A glutamate on one of the target's helices marked the binding site, with an arginine one turn away and a patch of nonpolar side chains alongside. The target was a retroviral nucleocapsid Gag p24 C-terminal domain-containing protein from Sylvioidea, and the binder was a helical miniprotein of 87 residues.

Target sequence: MPTKDPRQSYITIKQSPSEPFLEFIDRLRGVVENQTEDQELQQRLILEVAQSNASDVCKRIILGLPVSSPPTLDLLIETCTKQVIMDPDEQWKWSGPRGQIAA

Starting binder: SVEDLLEIFVDKLENGDYDFDPFSEKELKEMKKYLKERNKDLAGKYLIIVHMAKQAKKAGGFTEEELKFFNYKKEKVIKGIREVLAQ

Co-folded model of the target and the binder:
């Protein structure tokens, strides 16, 4: 098997606003696994880059997590999957004049 | 000692010297173990710093996005290692 690939930086793997968080994580994992075989480093890279490169919505959810201990990737996935389900309510607030001033 | 290695590592980071090839693989692992026993999150960030620095050396530098991410983690690692060493 040729190894190569790329020097594609995992830093460029960013969640699109419409992309489910888990799909973003799967793409990120694929790039990270190409860069190193060290499983501990893989998991740490995925965790740290996911927090940095998530969509704005998911970043705000992650910032609201109780961080008395470091978050796990499973916690990020669980939380951001739930918020994707709720996101239409937030998007509705941003999209229309009727939601703009009403409080 | 591992503490001496960590002092050298932090000093290099703070001075913008990201060439860690002078450390052996064994020394890098000893530093990781020392940090992990005291702060698992810090050890994870240490791993990322070492990895990104080595990749950047192979690539001839960081991209702008890589450097932003690296610098944020570097600040956490420097502070964390100094806190650990101050105990």
């Amino acid at each position: 098997m040729p190894t190569k690939d790329p020097r594609q930086s995992y830093i460029t793997i960013k969640q699109s606003p419409s992309e489910p968080f888990l799909e973003f994580i799967d793409r990120l994992r694929g790039v990270v696994e190409n860069q190193t075989e060290d499983q501990e480093l893989q998991q740490r890279l995925i965790l740290e880059v996911a927090q940095s490169n998530a969509s704005d919505v998911c970043k705000r959810i992650i910032l609201g997590l109780p961080v008395s201990s470091p978050p796990t990737l499973d916690l990020l996935i669980e939380t951001c999957t739930k918020q994707v389900i709720m996101d239409p309510d937030e998007q509705w607030k941003w999209s229309g004049p009727r939601g703009q001033i009403a409080a | 000692s591992v503490e001496d290695l960590l002092e050298i590592f932090v000093d290099k980071l703070e001075n913008g010297d990201y060439d860690f090839d002078p450390f052996s693989e064994k020394e890098l692992k000893e530093m990781k173990k020392y940090l992990k026993e005291r702060n698992k999150d810090l050890a994870g960030k240490y791993l990322i710093i070492v990895h990104m620095a080595k990749q950047a050396k192979k690539a001839g530098g960081f991209t702008e996005e890589e450097l932003k991410f690296f610098n944020y983690k570097k600040e956490k690692v420097i502070k964390g290692i100094r806190e650990v060493l101050a105990q």

All structures and effects on binding came from computation, and none from experiment. Each round altered the baseline, the best design up to that point. Target residues are identified as such, and all others belong to the binder.

## Round 1

D41A+K45D altered helix 3, where D41 made a salt bridge and a backbone hydrogen bond to target R44, and K45 paired with target E48. Next to the baseline, the variant was predicted to bind worse. A41 only grazed target R44, D45 sat near the like-charged target E48, and F69 lost its packing against target E48 and V49. Losing the salt bridges probably contributed.

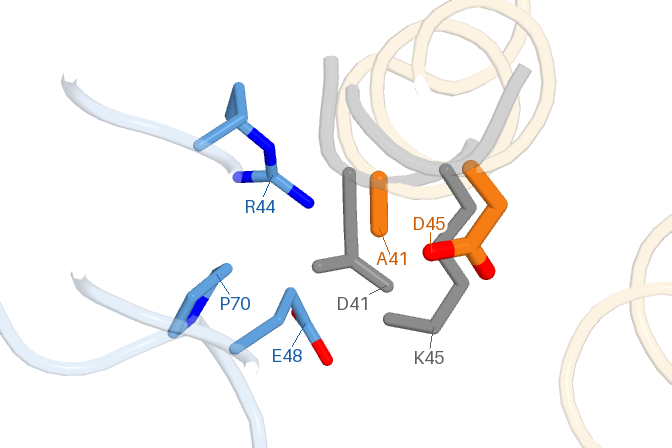
D41A+K45D beside target R44, E48 and P70, with old side chains in gray, new ones in orange and target residues in blue. Here and below, any dashes link polar atoms that lie close in one sampled model; the text goes by what most predictions agree on, which may be fewer bonds.

## Round 2

E66D+F69L changed helix 4, where E66 lay against target I11 and F69 against target I11, E48, V49 and S52. With these changes introduced, the modelled complex was far weaker. No reliable pose emerged, although leucine may have been a poor fit for the patch that the ring had covered.

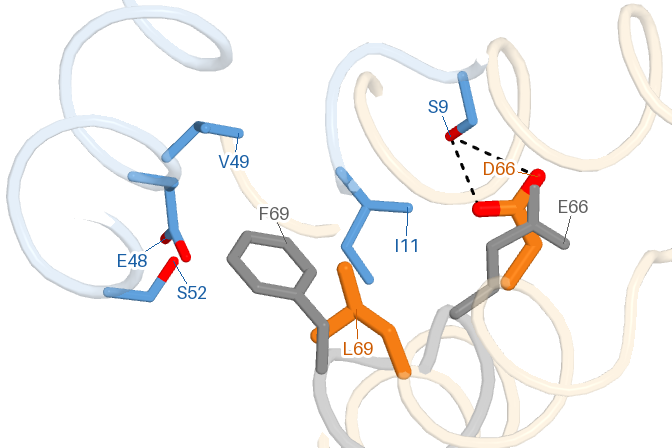
E66D+F69L with target I11, E48, V49 and S52.

## Round 3

G44A+K45F+E65V+F69M replaced a glycine grazing target R44, the salt-bridge partners of target E48 and K14, and the F69 ring. The computed effect on binding, judged against the baseline, was a large reduction. The binder could not be placed with confidence, perhaps because two charge pairs and the aromatic packing were removed together.

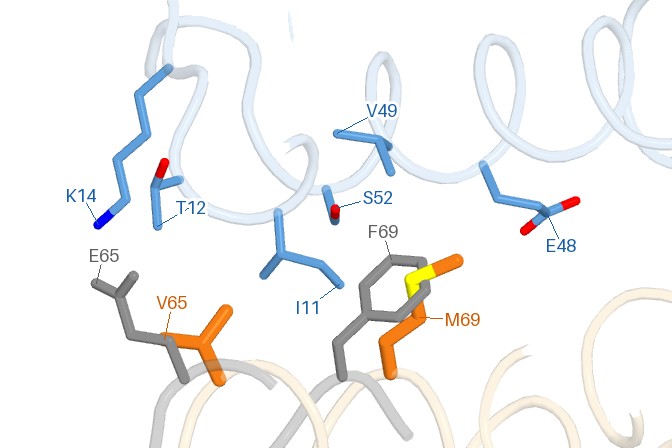
E65V+F69M near target I11, K14, E48 and V49.

## Round 4

K36 formed a salt bridge with target E40 and L47 rested against it, while E66 and F69 shared target I11. K36R+L47I+E66D+F69M gave a far worse predicted binder, with no dependable pose. Each change preserved charge or nonpolar character, which suggested that side-chain shape also mattered.

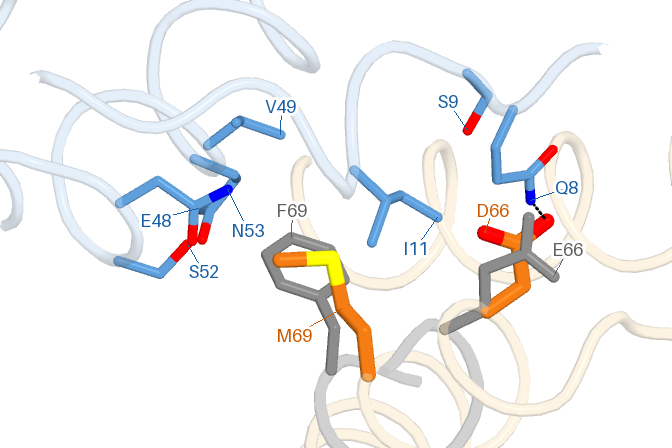
E66D+F69M among target Q8, I11, E48, V49 and S52.

## Round 5

E37 in helix 2 had no lasting target contact, whereas K73 in helix 4 formed a salt bridge with target E48. For E37A+K73Q, predicted binding improved, and the variant became the baseline. Q73 hydrogen-bonded to target E48, and A37 remained unengaged. A neutral amide may have suited a glutamate already paired with K45, but alanine could also have stabilized helix 2.

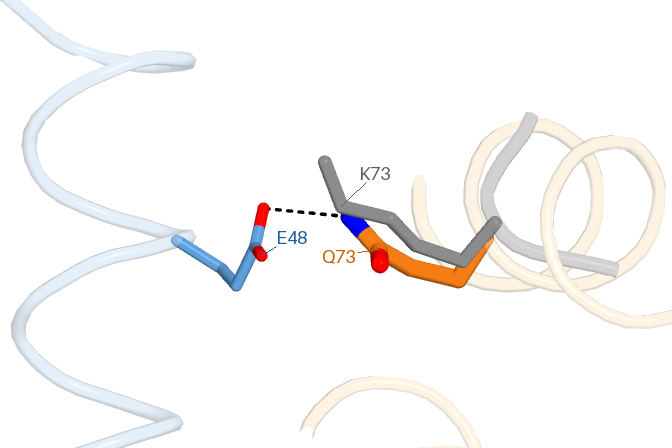
K73Q opposite target E48.

## Round 6

D41K+K45Y replaced the salt-bridge partners of target R44 and E48. After these changes, the binder showed a loss in predicted affinity relative to the baseline. K41 lay against target R44 and P70, Y45 lay against target R44 and E48, and Q73 lost its hydrogen bond. Packing apparently did not make up for the polar interactions.

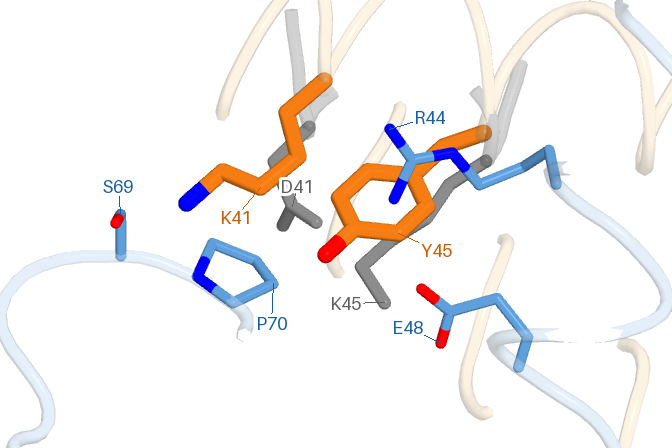
D41K+K45Y with target R44, E48 and P70.

## Round 7

The changes were K32R+F62K+E66H+Q73V. In the baseline, K32 paired with target E40, the loop residue F62 brushed target Q8, E66 now paired with target R7, and Q73 bonded to target E48. Compared with that design, the variant was predicted to bind far worse. R32 bridged target D38 and E40, and H66 rested on target I11, but K62 and V73 made no stable contact. The lost polar bonds of helix 4 probably outweighed the added salt bridge.

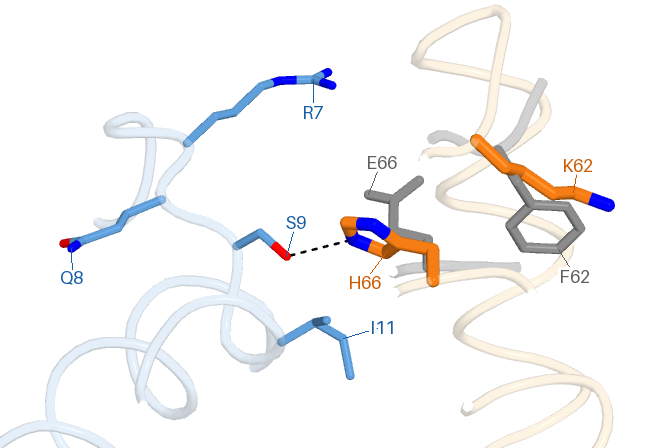
F62K+E66H near target R7, Q8 and I11.

## Round 8

M52R+F62M+E65K+F69Y replaced two residues touching target Q8, the acidic partner of target K14, and the ring on the nonpolar patch. When they were introduced, the computed complex was much weaker and its geometry uncertain. Possible causes included a lysine facing target K14 and the need to accommodate the R52 charge or Y69 hydroxyl near nonpolar surface.

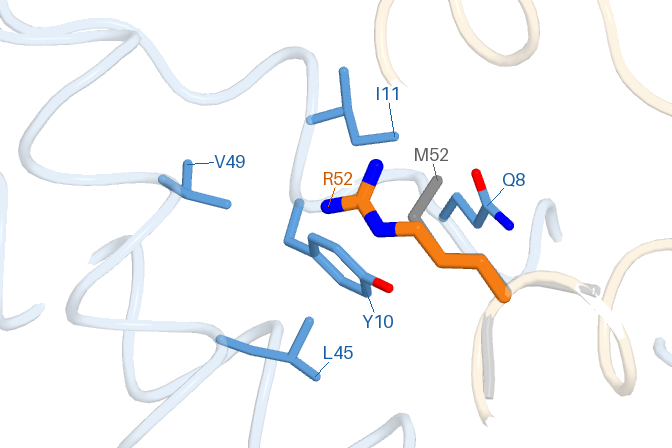
M52R with target Q8, Y10, I11, L45 and V49.

## Round 9

K26D+L47A+I48V+E65D changed one noncontacting residue and shortened three others. L47 had touched target E40, I48 had covered target R44, L45 and E48, and E65 had paired with target K14. The predicted effect was a reduction in binding. V48 no longer reached target E48, A47 only skimmed target L41, and D65 formed no salt bridge. The shorter side chains seemed to lack reach, despite added packing by H51 and E66.

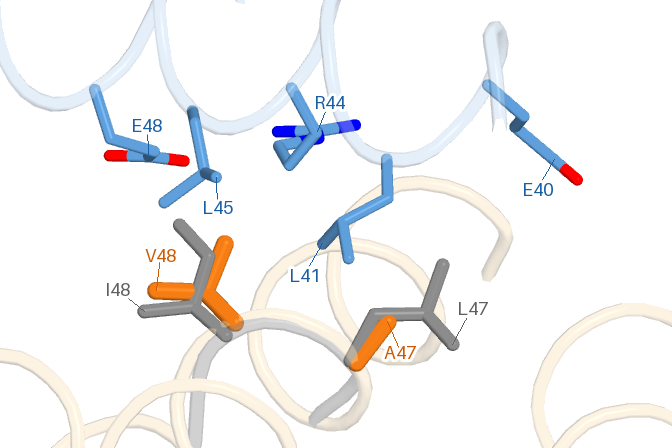
L47A+I48V facing target E40, L41, R44, L45 and E48.

## Round 10

L47 lay against target E40, and F69 covered the patch around target I11 and V49. L47V+F69Q yielded a much poorer binder in the prediction. Its contacts could not be assigned, but a polar amide was plausibly ill suited to that patch.

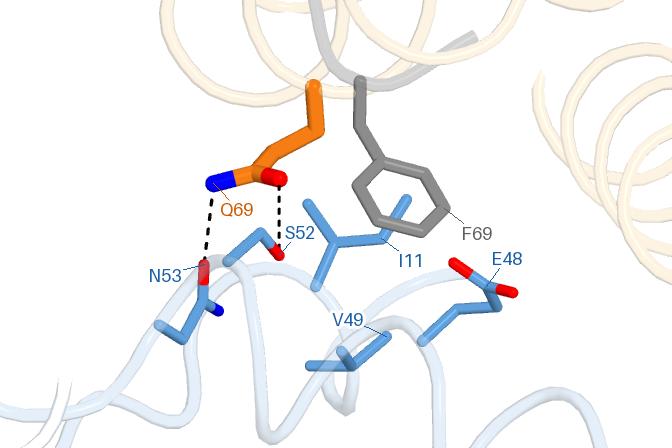
F69Q beside target I11, E48, V49 and S52.

## Round 11

G44 lightly touched target R44, while E66 paired with target R7 and leaned on target Q8. With G44H+E66W, modelled binding became far worse, and no trustworthy pose was found. Crowding where glycine had left room, or loss of the salt bridge, could have been responsible.

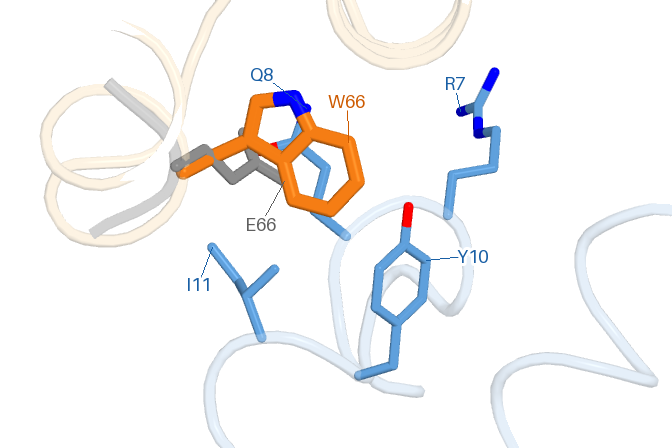
E66W near target R7, Q8, Y10 and I11.

## Round 12

K45R+I48F enlarged the lysine paired with target E48 and the isoleucine lying across target R44, L45 and E48. Afterward, expected affinity fell below that of the baseline. R45 kept the salt bridge, but F48 did not pack against target R44, and F69 lost its packing against target E48. The bulkier residue at binder position 48 may have disturbed the fit.

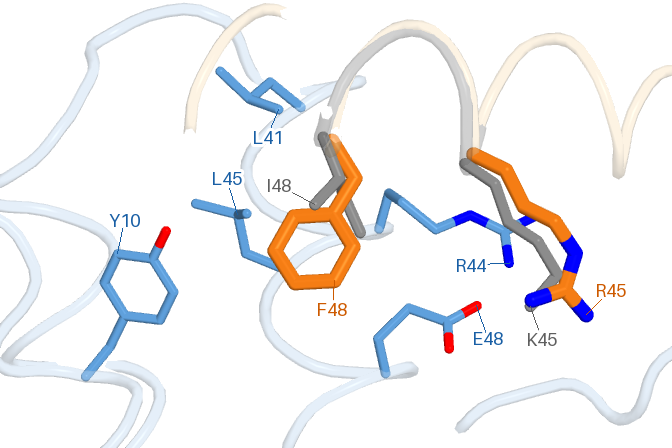
K45R+I48F with target L41, R44, L45 and E48.

## Round 13

L47N+I48D+E66G+F69W replaced two aliphatic residues lying along the target helix from E40 to E48, the partner of target R7, and the F69 ring. Next to the baseline, the variant was computed to bind far worse. No pose was reliable, but D48 would probably have put a negative charge near target L45 and E48, and tryptophan may have been too large.

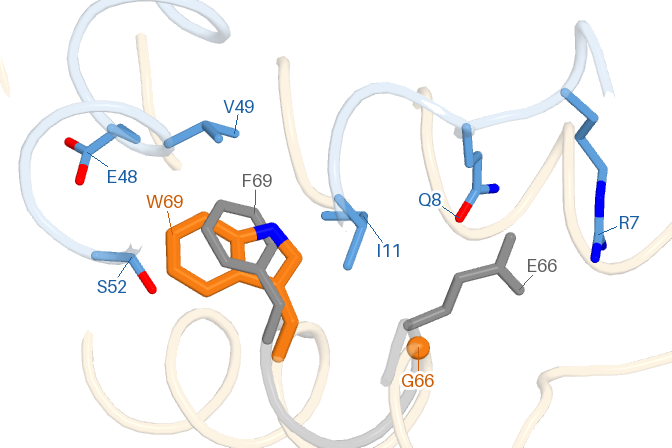
E66G+F69W laid onto the earlier design's pose, with target R7, I11, E48 and V49.

## Round 14

K32R+A56Y+E66M+F69V altered the partners of target E40 and R7, an alanine grazing target Q8, and F69 on its patch. With these changes in place, the predicted complex was far weaker and lacked a well-defined pose. Valine may have been too small to replace the ring, although the other changes could have contributed.

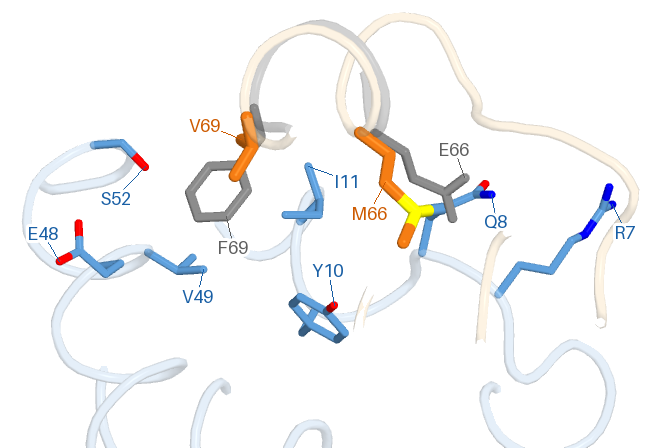
E66M+F69V among target R7, Q8, I11, V49 and S52.

## Round 15

D11E+P22I+K32H+K45H changed two residues without steady target contacts and the lysines paired with target E40 and E48. K45 also lay near the positive target R44. The computed effect on binding was an improvement, and the variant became the baseline. H32 hydrogen-bonded to target E40, H45 bonded to and rested against target R44, and Q73 gained packing against target E48. A largely neutral histidine may have relieved repulsion with the arginine, but no change was tested alone.

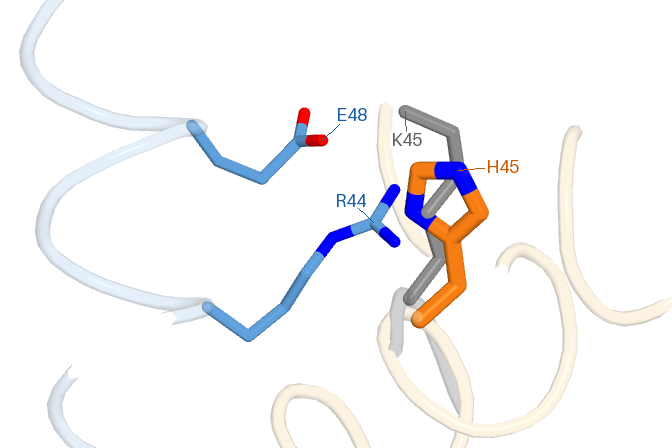
K45H beside target R44 and E48.

## Round 16

K36 and E65 paired with target E40 and K14, H45 bonded to target R44, and Y72 brushed target E48. K36Y+H45D+E65N+Y72H left predicted binding about the same, and the baseline was kept. Y36 retained only packing against target E40, N65 grazed target I11, and H72 had no steady contact. D45 formed a salt bridge with target R44 despite the nearby target E48, and Q55 bonded to target Q35. These gains may have offset the lost charge pairs.

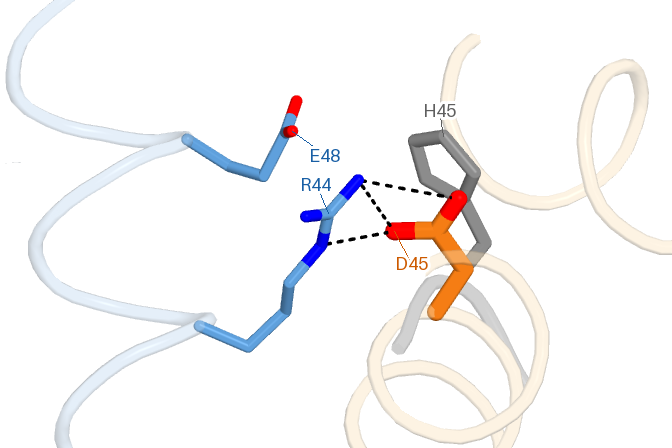
H45D with target R44 and E48.

## Final design and site preferences

The best design carried E37A+K73Q from round 5 and D11E+P22I+K32H+K45H from round 15. It was predicted to bind far better than the starting binder, with a confidently modelled interface.

Final binder: SVEDLLEIFVEKLENGDYDFDIFSEKELKEMHKYLKARNKDLAGHYLIIVHMAKQAKKAGGFTEEELKFFNYQKEKVIKGIREVLAQ

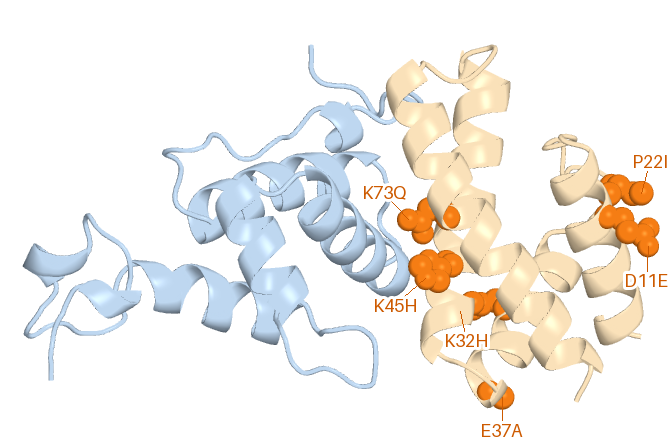
The whole final complex, with the target in pale blue, the binder in pale orange and side chains differing from the start as orange spheres.

The predictions favored a closely fitted nonpolar center, with I48 across target R44, L45 and E48, L47 against target E40 and L41, and F69 on target I11, E48, V49 and S52. Around it they favored the acidic D41 and E65 opposite target R44 and K14, E66 beside target R7 and Q8, and the hydrogen-bonding H32, H45 and Q73 opposite target E40, R44 and E48. K36 added a salt bridge to target E40, H51 bonded to target Y10, and M52 met target Q8.

The clearest thing to avoid was replacing F69, since every variant lacking it was predicted to bind far worse. The predictions also disfavored variants that resized I48, enlarged G44, or replaced D41, L47 or E66. All of these changes came in combinations, so the preference at each position remained an inference.